Reading a nanobody interface on pyruvate carboxylase subunit B, one change at a time

The target is pyruvate carboxylase subunit B from Alphaproteobacteria, possibly just one domain of it.

Target sequence: MTEDVLRSDTAGRVLEILKTPGDAVAAGETVATIEAMKMEIPVASPAAGTLRAIHVALDDMIEEDQPLATLERAE

Starting nanobody, the first template, numbered straight along the chain as shown: QVQLQESGGGLVQPGGSLRLSCAASGFVFSIRSYRWYRQAPGEEREFVAFILVSDGFTNYADSVKGRFTISRDNGKNTLYLQMNSLKPEDTAVYFCVALDYDYETSWGQGTQVTVSS

Here is the predicted structure of the unmutated complex.
């Protein structure tokens, strides 16, 4: 399996989506930001690869461990 | 192109129940996730519930947790919102919203829910 699911560590509201499906991402690169506890929290890619899907829309409420995106790893 | 049509809205007494439907047509297999939003007069749209197509993950706004259930039928072209224990503050136009492969959203035209004595 060469796919990872990017999940949120915390509950919050989707504030920004910084990538689109098909974009290349680096390990640690921010894909989205979540507003939680009145702070902006980056959600970073765990690995380098290609962003295959984004599952959430702006202003969606997100819970802990909710799938946000699917990444195809570069290896 | 994805088209969405809500139905099932109406007038209901506090404490009552209502089931909303959202029929999806067009390029339906491109849809990644669905959500329900609602909007009361003079207010901004408010997130209600979310379902992920791939694994069925669901999430709810705190104001509706334990009262509302989002689901999809086995045919996977109809989205539902079961609303129980309805309160006057649930009065709003309810919209189903789909997100596709290309990160584009499609909105239905809305169905009115009115909770009043």
């Amino acid at each position: 399996m060469t796919e990872d699911v990017l999940r949120s560590d915390t509950a919050g509201r989707v504030l920004e989506i910084l990538k689109t499906p098909g974009d290349a991402v680096a390990a640690g690169e921010t894909v989205a930001t979540i507003e939680a506890m009145k702070m902006e929290i980056p959600v970073a890619s765990p690995a380098a690869g290609t962003l295959r899907a984004i599952h959430v829309a702006l202003d969606d409420m997100i819970e802990e461990d909710q799938p946000l995106a699917t990444l195809e790893r570069a290896e | 192109q994805v088209q969405l049509q809500e139905s099932g809205g109406g007038l209901v007494q506090p404490g009552g129940s209502l089931r909303l439907s959202c029929a999806a047509s067009g390029f339906v297999f491109s849809i990644r996730s669905y959500r329900w939003y609602r909007q009361a007069p003079g207010e901004e749209r408010e997130f209600v519930a979310f379902i992920l197509v791939s694994d069925g993950f669901t999430n709810y706004a705190d104001s509706v947790k334990g009262r509302f259930t989002i689901s999809r039928d086995n045919g996977k072209n109809t989205l539902y919102l079961q609303m129980n224990s309805l309160k006057p503050e649930d009065t709003a136009v309810y919209f189903c919203v789909a997100l596709d492969y290309d990160y584009e959203t499609s909105w239905g035209q809305g169905t009115q829910v009115t909770v009043s004595s």

Everything here is computed, not measured: the structures are predicted, and the effect of each change is inferred from how a structure prediction model rates the interface.

What happens if an arginine in the first CDR loop becomes an aromatic residue? The variant carries R32Y. In the template, the binder's Arg32 packs against the target's Ala53. The variant ranks far worse, and the template stays as it is. The model finds no dependable placement for the altered binder, so no new contacts can be read for Tyr32. Tyrosine can also pack against an alanine, so the old contact alone doesn't explain so large a drop; the loss of the positive charge may contribute.

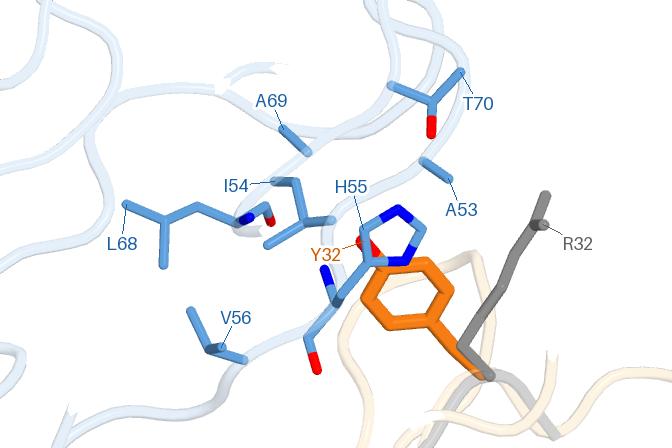
R32Y, with the variant laid onto the earlier design's pose: old side chain gray, new one orange, and target residues including Ala53, His55 and Thr70 blue. These views use one predicted model apiece and draw its polar contacts as dashes; the text follows the consensus of the predictions, so the two can differ.

Can a greasy residue in the third CDR loop be trimmed slightly? The mutation is L99V, and Leu99 packs on the target's His55 and Val56. This variant also ranks far worse, so Leu99 stays for now. The prediction no longer settles on one way of docking. Valine is just as nonpolar but shorter, so reduced reach is a likely reason.

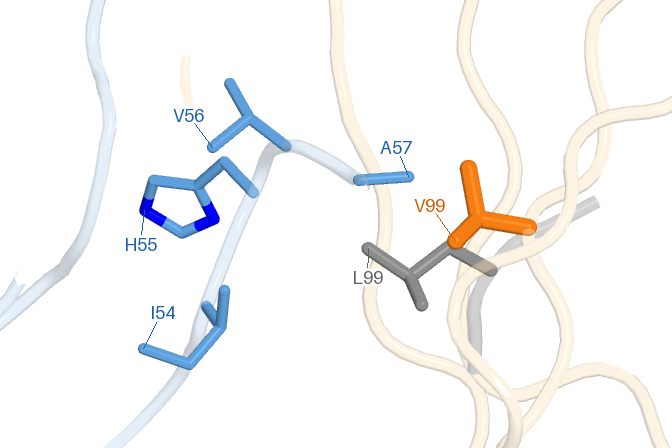
L99V, drawn with the target's Ile54, His55, Val56 and Ala57.

How much does a polar side chain matter at the end of the second CDR loop? N59V puts it to the test. The side chain of Asn59 hydrogen-bonds to the backbone of the target's Met61 and to Gln66, and it packs on Glu63. The variant ranks far worse and is dropped. Its binding mode is too uncertain to yield contacts for Val59. Valine cannot form side-chain hydrogen bonds, which probably accounts for much of the loss.

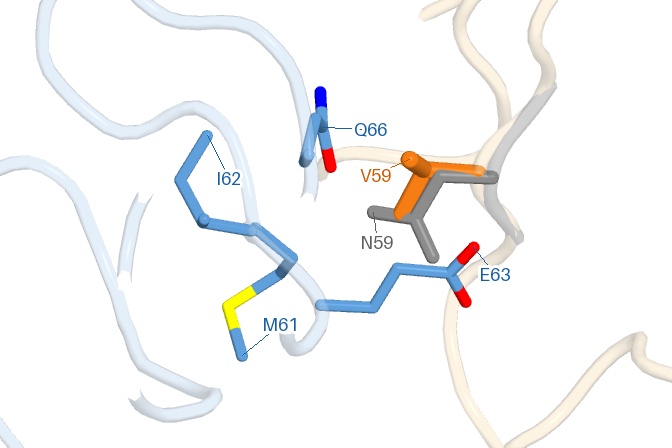
N59V, with the variant laid onto the earlier design's pose, beside the target's Met61, Ile62, Glu63 and Gln66.

Does the third CDR loop need a large aromatic residue near its end? The variant has Y103T. In the template, Tyr103 packs on the target's Ile17, Pro21, Ile54 and Ala57, a mostly nonpolar group. The result ranks far worse, and Tyr103 is kept. No trustworthy pose emerges. Threonine has a hydroxyl but no ring, so it probably covers too little of this surface.

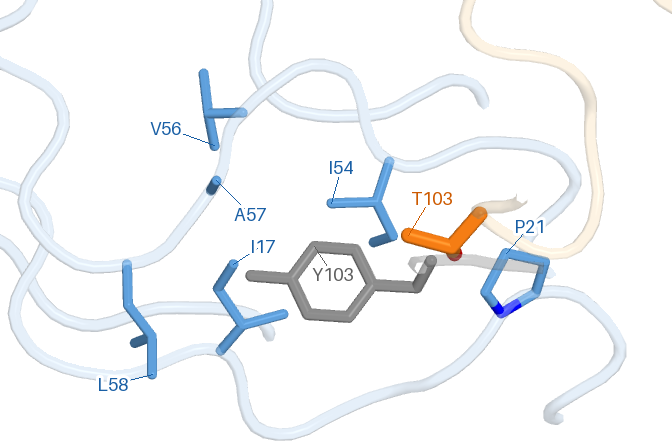
Y103T, drawn with the target's Ile17, Pro21, Ile54, Val56, Ala57 and Leu58.

What if two charged residues both become tyrosine? This variant combines R35Y, in the first CDR loop, with D102Y, in the third. Arg35 forms a salt bridge with the target's Asp60, while Asp102 only grazes Pro21. The pair ranks far worse, and neither mutation is carried forward. The model cannot place the variant with any confidence. Losing the arginine's charge opposite Asp60 is a plausible cause, but the two mutations arrive together and their effects can't be separated.

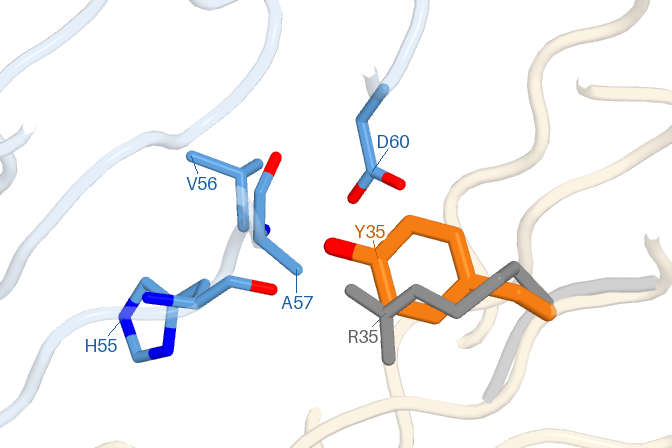
R35Y, with the variant laid onto the earlier design's pose, near the target's His55, Val56, Ala57 and Asp60.

If size is what counts at position 103, would a long, charged side chain do? Y103R asks this of the same tyrosine, which still packs on the target's Ile17, Pro21, Ile54 and Ala57. The variant ranks far worse, and the template is unchanged. Once more the docking is unresolved. Arginine is long enough to reach, so the likelier problem is a charge set against a nonpolar surface without an aromatic ring to cover it.

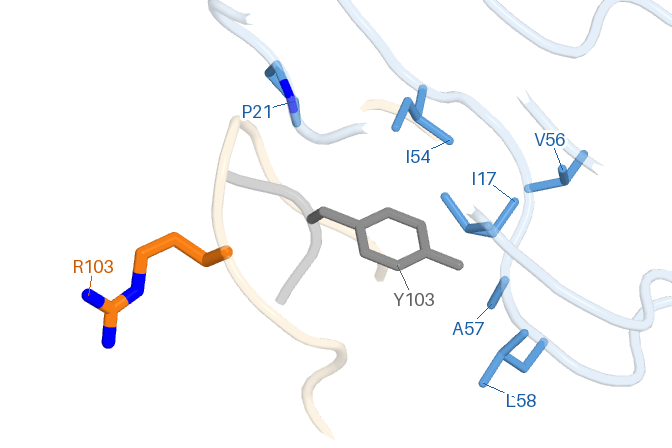
Y103R, drawn with the target's Ile17, Pro21, Ile54, Val56, Ala57 and Leu58.

Can two leucines in different loops be exchanged together? The variant joins L52M, in the second CDR loop, with L99T, in the third. Leu52 packs on the target's His55 and Pro67, and Leu99 on His55 and Val56. The pair ranks far better and becomes the new template, so both mutations are carried forward. The whole pose shifts. Met52 keeps His55 and Pro67 and adds Val5, while Thr99 now packs on Ala53. Elsewhere, Arg32 trades its packing on Ala53 for a salt bridge with Glu3. Ser33 switches from the backbone of His55 to its side chain, and Tyr37 loses its hydrogen bond to the backbone of Asp59. A likely contribution is that methionine is longer and more flexible than leucine, but this variant can't divide the credit between the two mutations.

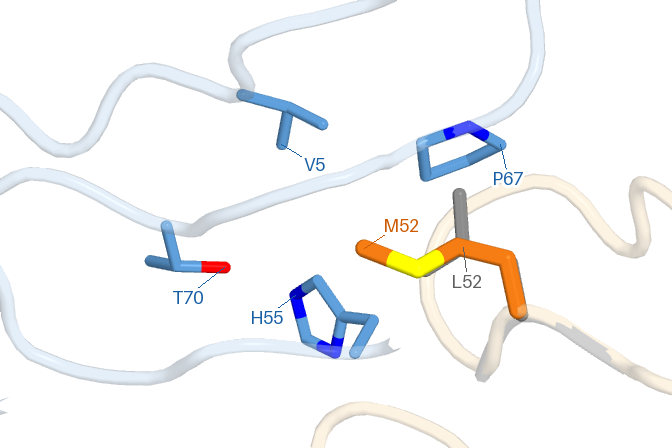
L52M, with the old binder laid onto the new pose, beside the target's Val5, His55, Pro67 and Thr70.

Now that position 99 holds threonine, does valine suit it, with a larger ring two residues along? The mutations are T99V and Y101W. Thr99 packs on the target's Ala53. Tyr101 packs on Met1, Glu3, Arg52 and Thr70, and its backbone hydrogen-bonds to Arg52. The variant ranks far worse and is set aside. Its predicted placement is unreliable. Tryptophan's extra bulk may not fit, or valine may be the trouble; the pairing leaves that open.

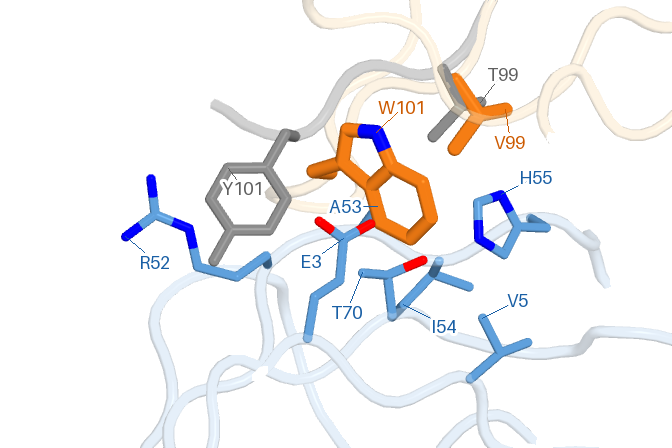
Y101W and T99V, with the variant laid onto the earlier design's pose, near target residues including Glu3, Arg52, Ala53 and Thr70.

What follows from enlarging a small residue while shrinking a large one? Here S33H, in the first CDR loop, comes with F50T, in the second. Ser33 hydrogen-bonds to the target's His55 and packs on it; Phe50 packs on His55, Gln66 and Pro67. The variant ranks far worse, so both original residues remain. No stable picture of the complex results. Threonine gives up the aromatic surface of Phe50 and histidine adds bulk at position 33, and either change could be to blame.

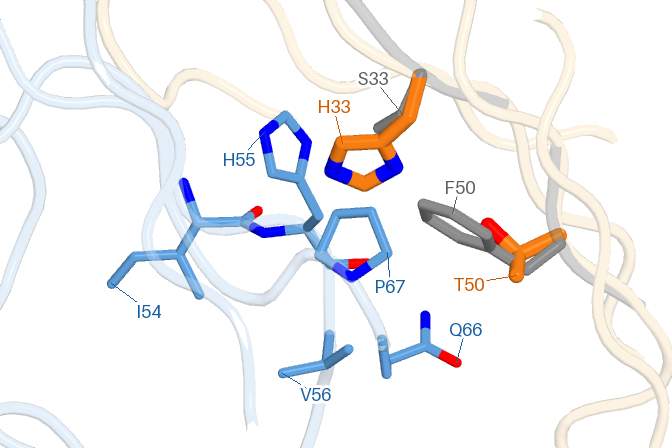
F50T and S33H, with the variant laid onto the earlier design's pose, beside the target's Ile54, His55, Val56, Gln66 and Pro67.

Does the methionine at position 52 matter now that Thr99 is in place? M52L restores the leucine on its own. Met52 packs on the target's Val5, His55 and Pro67. The variant ranks far worse, and Met52 stays. This time the contacts can be read: Leu52 still touches Val5 and Pro67 but loses His55. Further away, Phe47 loses its packing on Met61, Thr99 its packing on Ala53, and Tyr101 the backbone hydrogen bond to Arg52. Leucine's shorter, branched side chain probably fits this pose less well. The result isolates the value of Met52 in this template, though not that of Thr99.

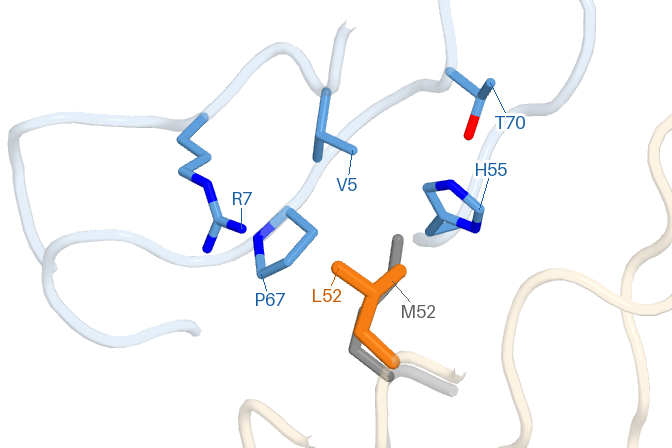
M52L, drawn with the target's Val5, Arg7, His55, Pro67 and Thr70.

Is any positive charge good enough at position 32? R32K keeps the charge but changes the shape. In the current template, Arg32 packs on the target's Glu3 and forms a salt bridge with it. The variant ranks far worse and goes no further. The model offers no convincing pose. Charge alone therefore seems insufficient, and arginine's larger, flatter charged group may be what suits this site.

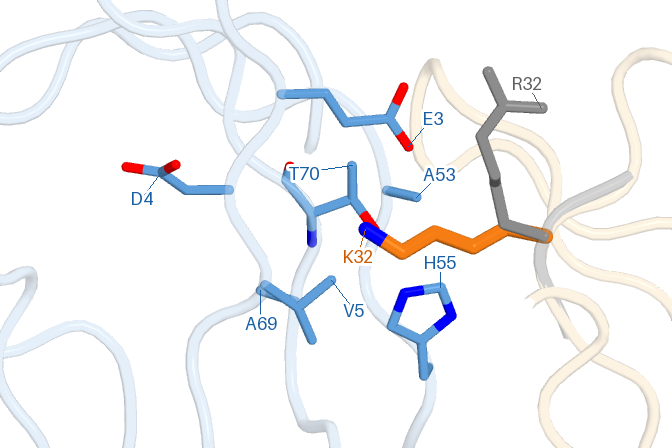
R32K, with the variant laid onto the earlier design's pose, near target residues including Glu3, Ala53, His55 and Thr70.

What if Phe50 is cut back to a methyl group while a neighboring loop residue changes too? The variant pairs F50A with T58N. Phe50 packs on the target's His55, Gln66 and Pro67, whereas Thr58 has no steady contact with the target. It ranks far worse, and the template holds. How the variant would dock is left unclear. Losing the large ring is the likelier cause, since Thr58 touches so little, but T58N isn't tested alone.

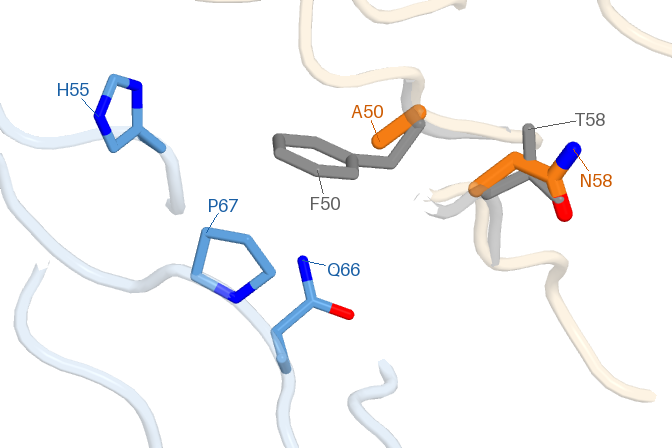
F50A and T58N, with the variant laid onto the earlier design's pose, beside the target's His55, Gln66 and Pro67.

Acidic residues lie near Phe57 in the second CDR loop, so would a lysine be welcome there? The mutation is F57K. Phe57 packs on the target's Asp65, Gln66 and Pro67. The variant ranks far worse, and Phe57 is retained. The prediction gives no firm binding mode. Whatever attraction lysine might gain from the acids, it seems not to make up for the lost aromatic packing.

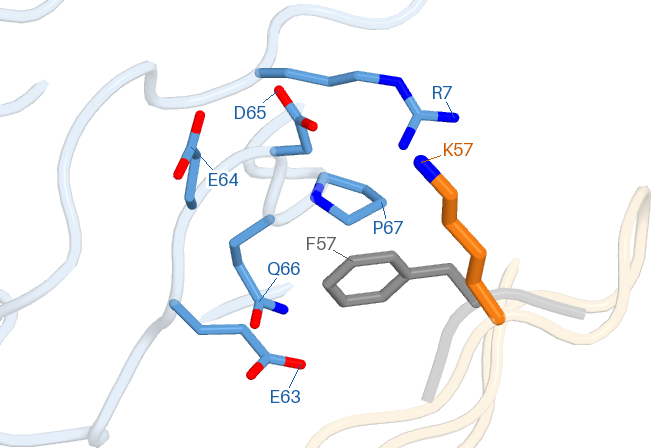
F57K, with the variant laid onto the earlier design's pose, near the target's Arg7, Glu63, Glu64, Asp65, Gln66 and Pro67.

Does Tyr101 need its hydroxyl? Y101F removes that group and keeps the ring. Tyr101 packs on the target's Met1, Glu3, Arg52 and Thr70, and its backbone hydrogen-bonds to Arg52. The variant ranks better, a plain gain, and becomes the new template with Phe101. All those contacts persist, and the ring now also packs on Glu72. The hydroxyl had no hydrogen bond to the target, so losing it probably costs little.

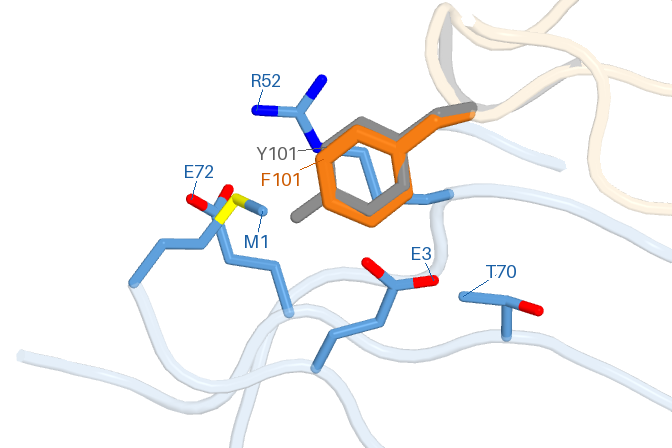
Y101F, drawn with the target's Met1, Glu3, Arg52, Thr70 and Glu72.

Can a hydroxyl and a negative charge be removed together? This variant has S33A and D55S, in the first and second CDR loops. Ser33 hydrogen-bonds to the target's His55 and packs on it, and Asp55 forms a salt bridge with Arg7. The variant ranks far worse, and neither mutation is kept. No believable arrangement is found. Alanine can't make the side-chain hydrogen bond and serine can't make the salt bridge, so each loss may matter, in unknown shares.

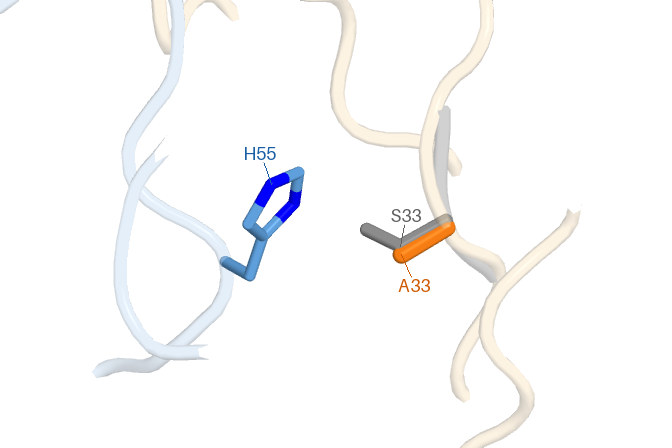
S33A, with the variant laid onto the earlier design's pose, beside the target's His55.

What does R35Y do by itself? Arg35 now hydrogen-bonds to the backbone of the target's His55, packs on that residue, and keeps its salt bridge with Asp60. The variant ranks far worse, and Arg35 stays. Its docking can't be pinned down. Tyrosine carries no positive charge to pair with Asp60, a likely reason. With no partner mutation, the fall belongs to this change alone.

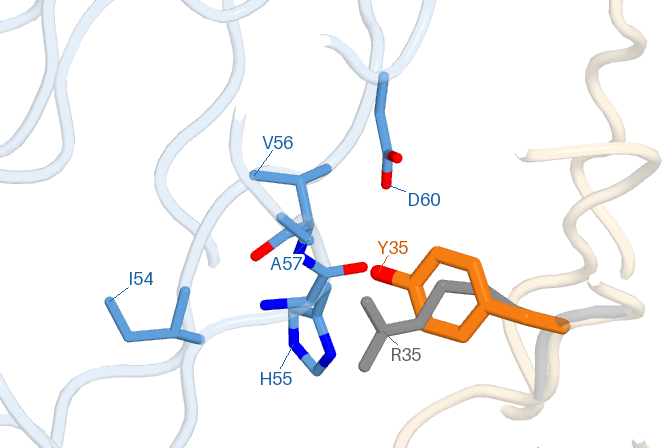
R35Y, with the variant laid onto the earlier design's pose, near the target's Ile54, His55, Val56, Ala57 and Asp60.

Does Phe101 make the binder more tolerant of R32K? Arg32 still packs on the target's Glu3 and forms a salt bridge with it. The variant ranks far worse, and the arginine remains. Here a pose can be examined: Lys32 merely brushes His55 and loses Glu3 altogether. Thr99 no longer packs on Ala53, and Phe101 loses both its backbone hydrogen bond to Arg52 and its packing on Glu72. Lysine's slimmer charged end probably makes a poorer partner for Glu3.

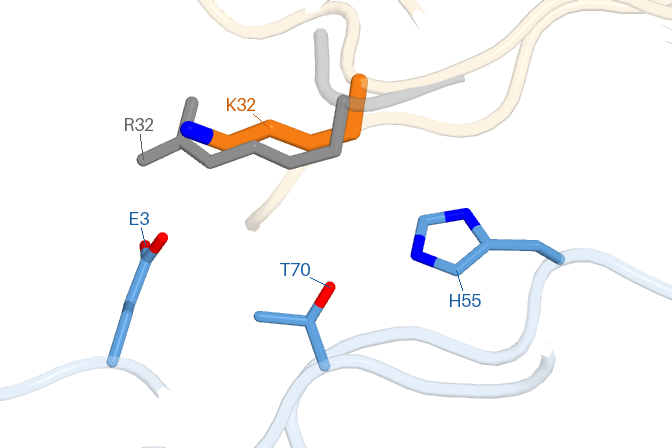
R32K, drawn with the target's Glu3, His55 and Thr70.

Could a small nonpolar residue serve at position 103? Y103V tries it. In the shifted pose, Tyr103 packs on the target's Pro21, Gly22 and Arg52, its side chain hydrogen-bonds to Arg52, and the two backbones are hydrogen-bonded as well. The variant ranks far worse and is not adopted. Val103 keeps Pro21 and the backbone pairing but loses the rest. Arg32 also stops packing on Glu3, and Phe101 loses its backbone hydrogen bond to Arg52. Valine has neither ring nor hydroxyl, which fits the missing contacts.

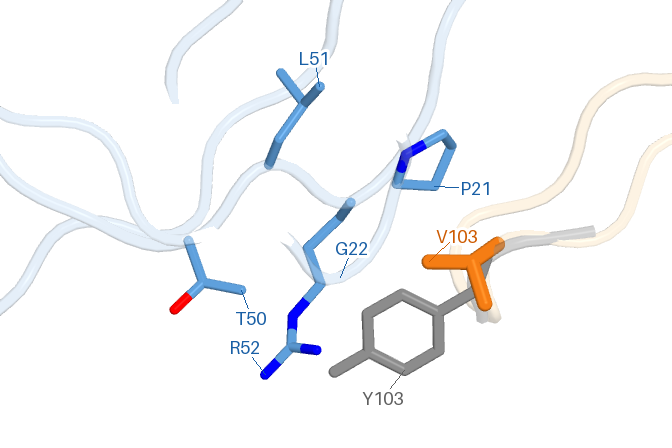
Y103V, drawn with the target's Pro21, Gly22, Thr50, Leu51 and Arg52.

The best design overall is therefore the starting nanobody with L52M, L99T and Y101F, and it ranks far better than the start.

Best design: QVQLQESGGGLVQPGGSLRLSCAASGFVFSIRSYRWYRQAPGEEREFVAFIMVSDGFTNYADSVKGRFTISRDNGKNTLYLQMNSLKPEDTAVYFCVATDFDYETSWGQGTQVTVSS

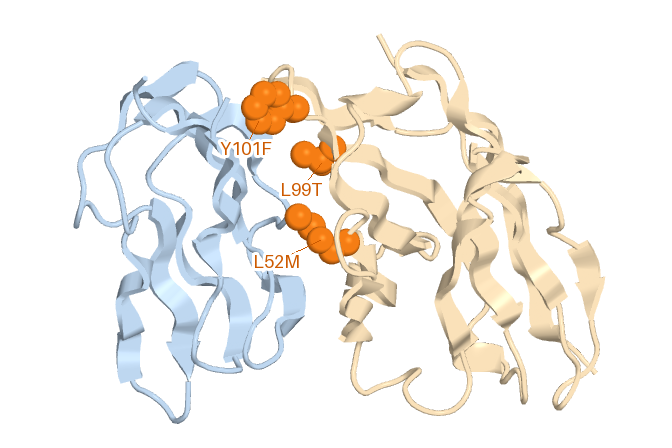
The whole final complex, with the target pale blue, the binder pale orange, and the side chains that differ from the start shown as orange spheres.

What does this target want from a binder? The predictions favor arginine at positions 32 and 35, facing the target's acidic Glu3 and Asp60. Lysine fails at 32 despite its charge, and tyrosine fails at both positions.

In the second CDR loop, they favor large aromatic residues at 50 and 57, lying over the stretch from Asp65 to Pro67, with Phe50 also reaching His55. Lysine at 57 is one to avoid. The small replacements at 50 were tried only alongside other mutations, so that lesson is less certain. Position 59 calls for a polar side chain that can hydrogen-bond, as asparagine does and valine does not. Position 52 favors methionine over leucine, at least once Thr99 is present.

In the third CDR loop, position 103 wants tyrosine: threonine, arginine and valine all fall far behind. Position 101 favors a ring without a hydroxyl, while the case against tryptophan is clouded by its partner mutation. Threonine at 99 belongs to the best design, but its own share of the gain is unknown. Ser33 and Asp55 look worth keeping for their contacts with His55 and Arg7, though neither was tested alone.

The broad advice is to match charge with opposite charge, keep the rings broad, and be wary of trimming. On this surface, even modest substitutions are often predicted to be costly.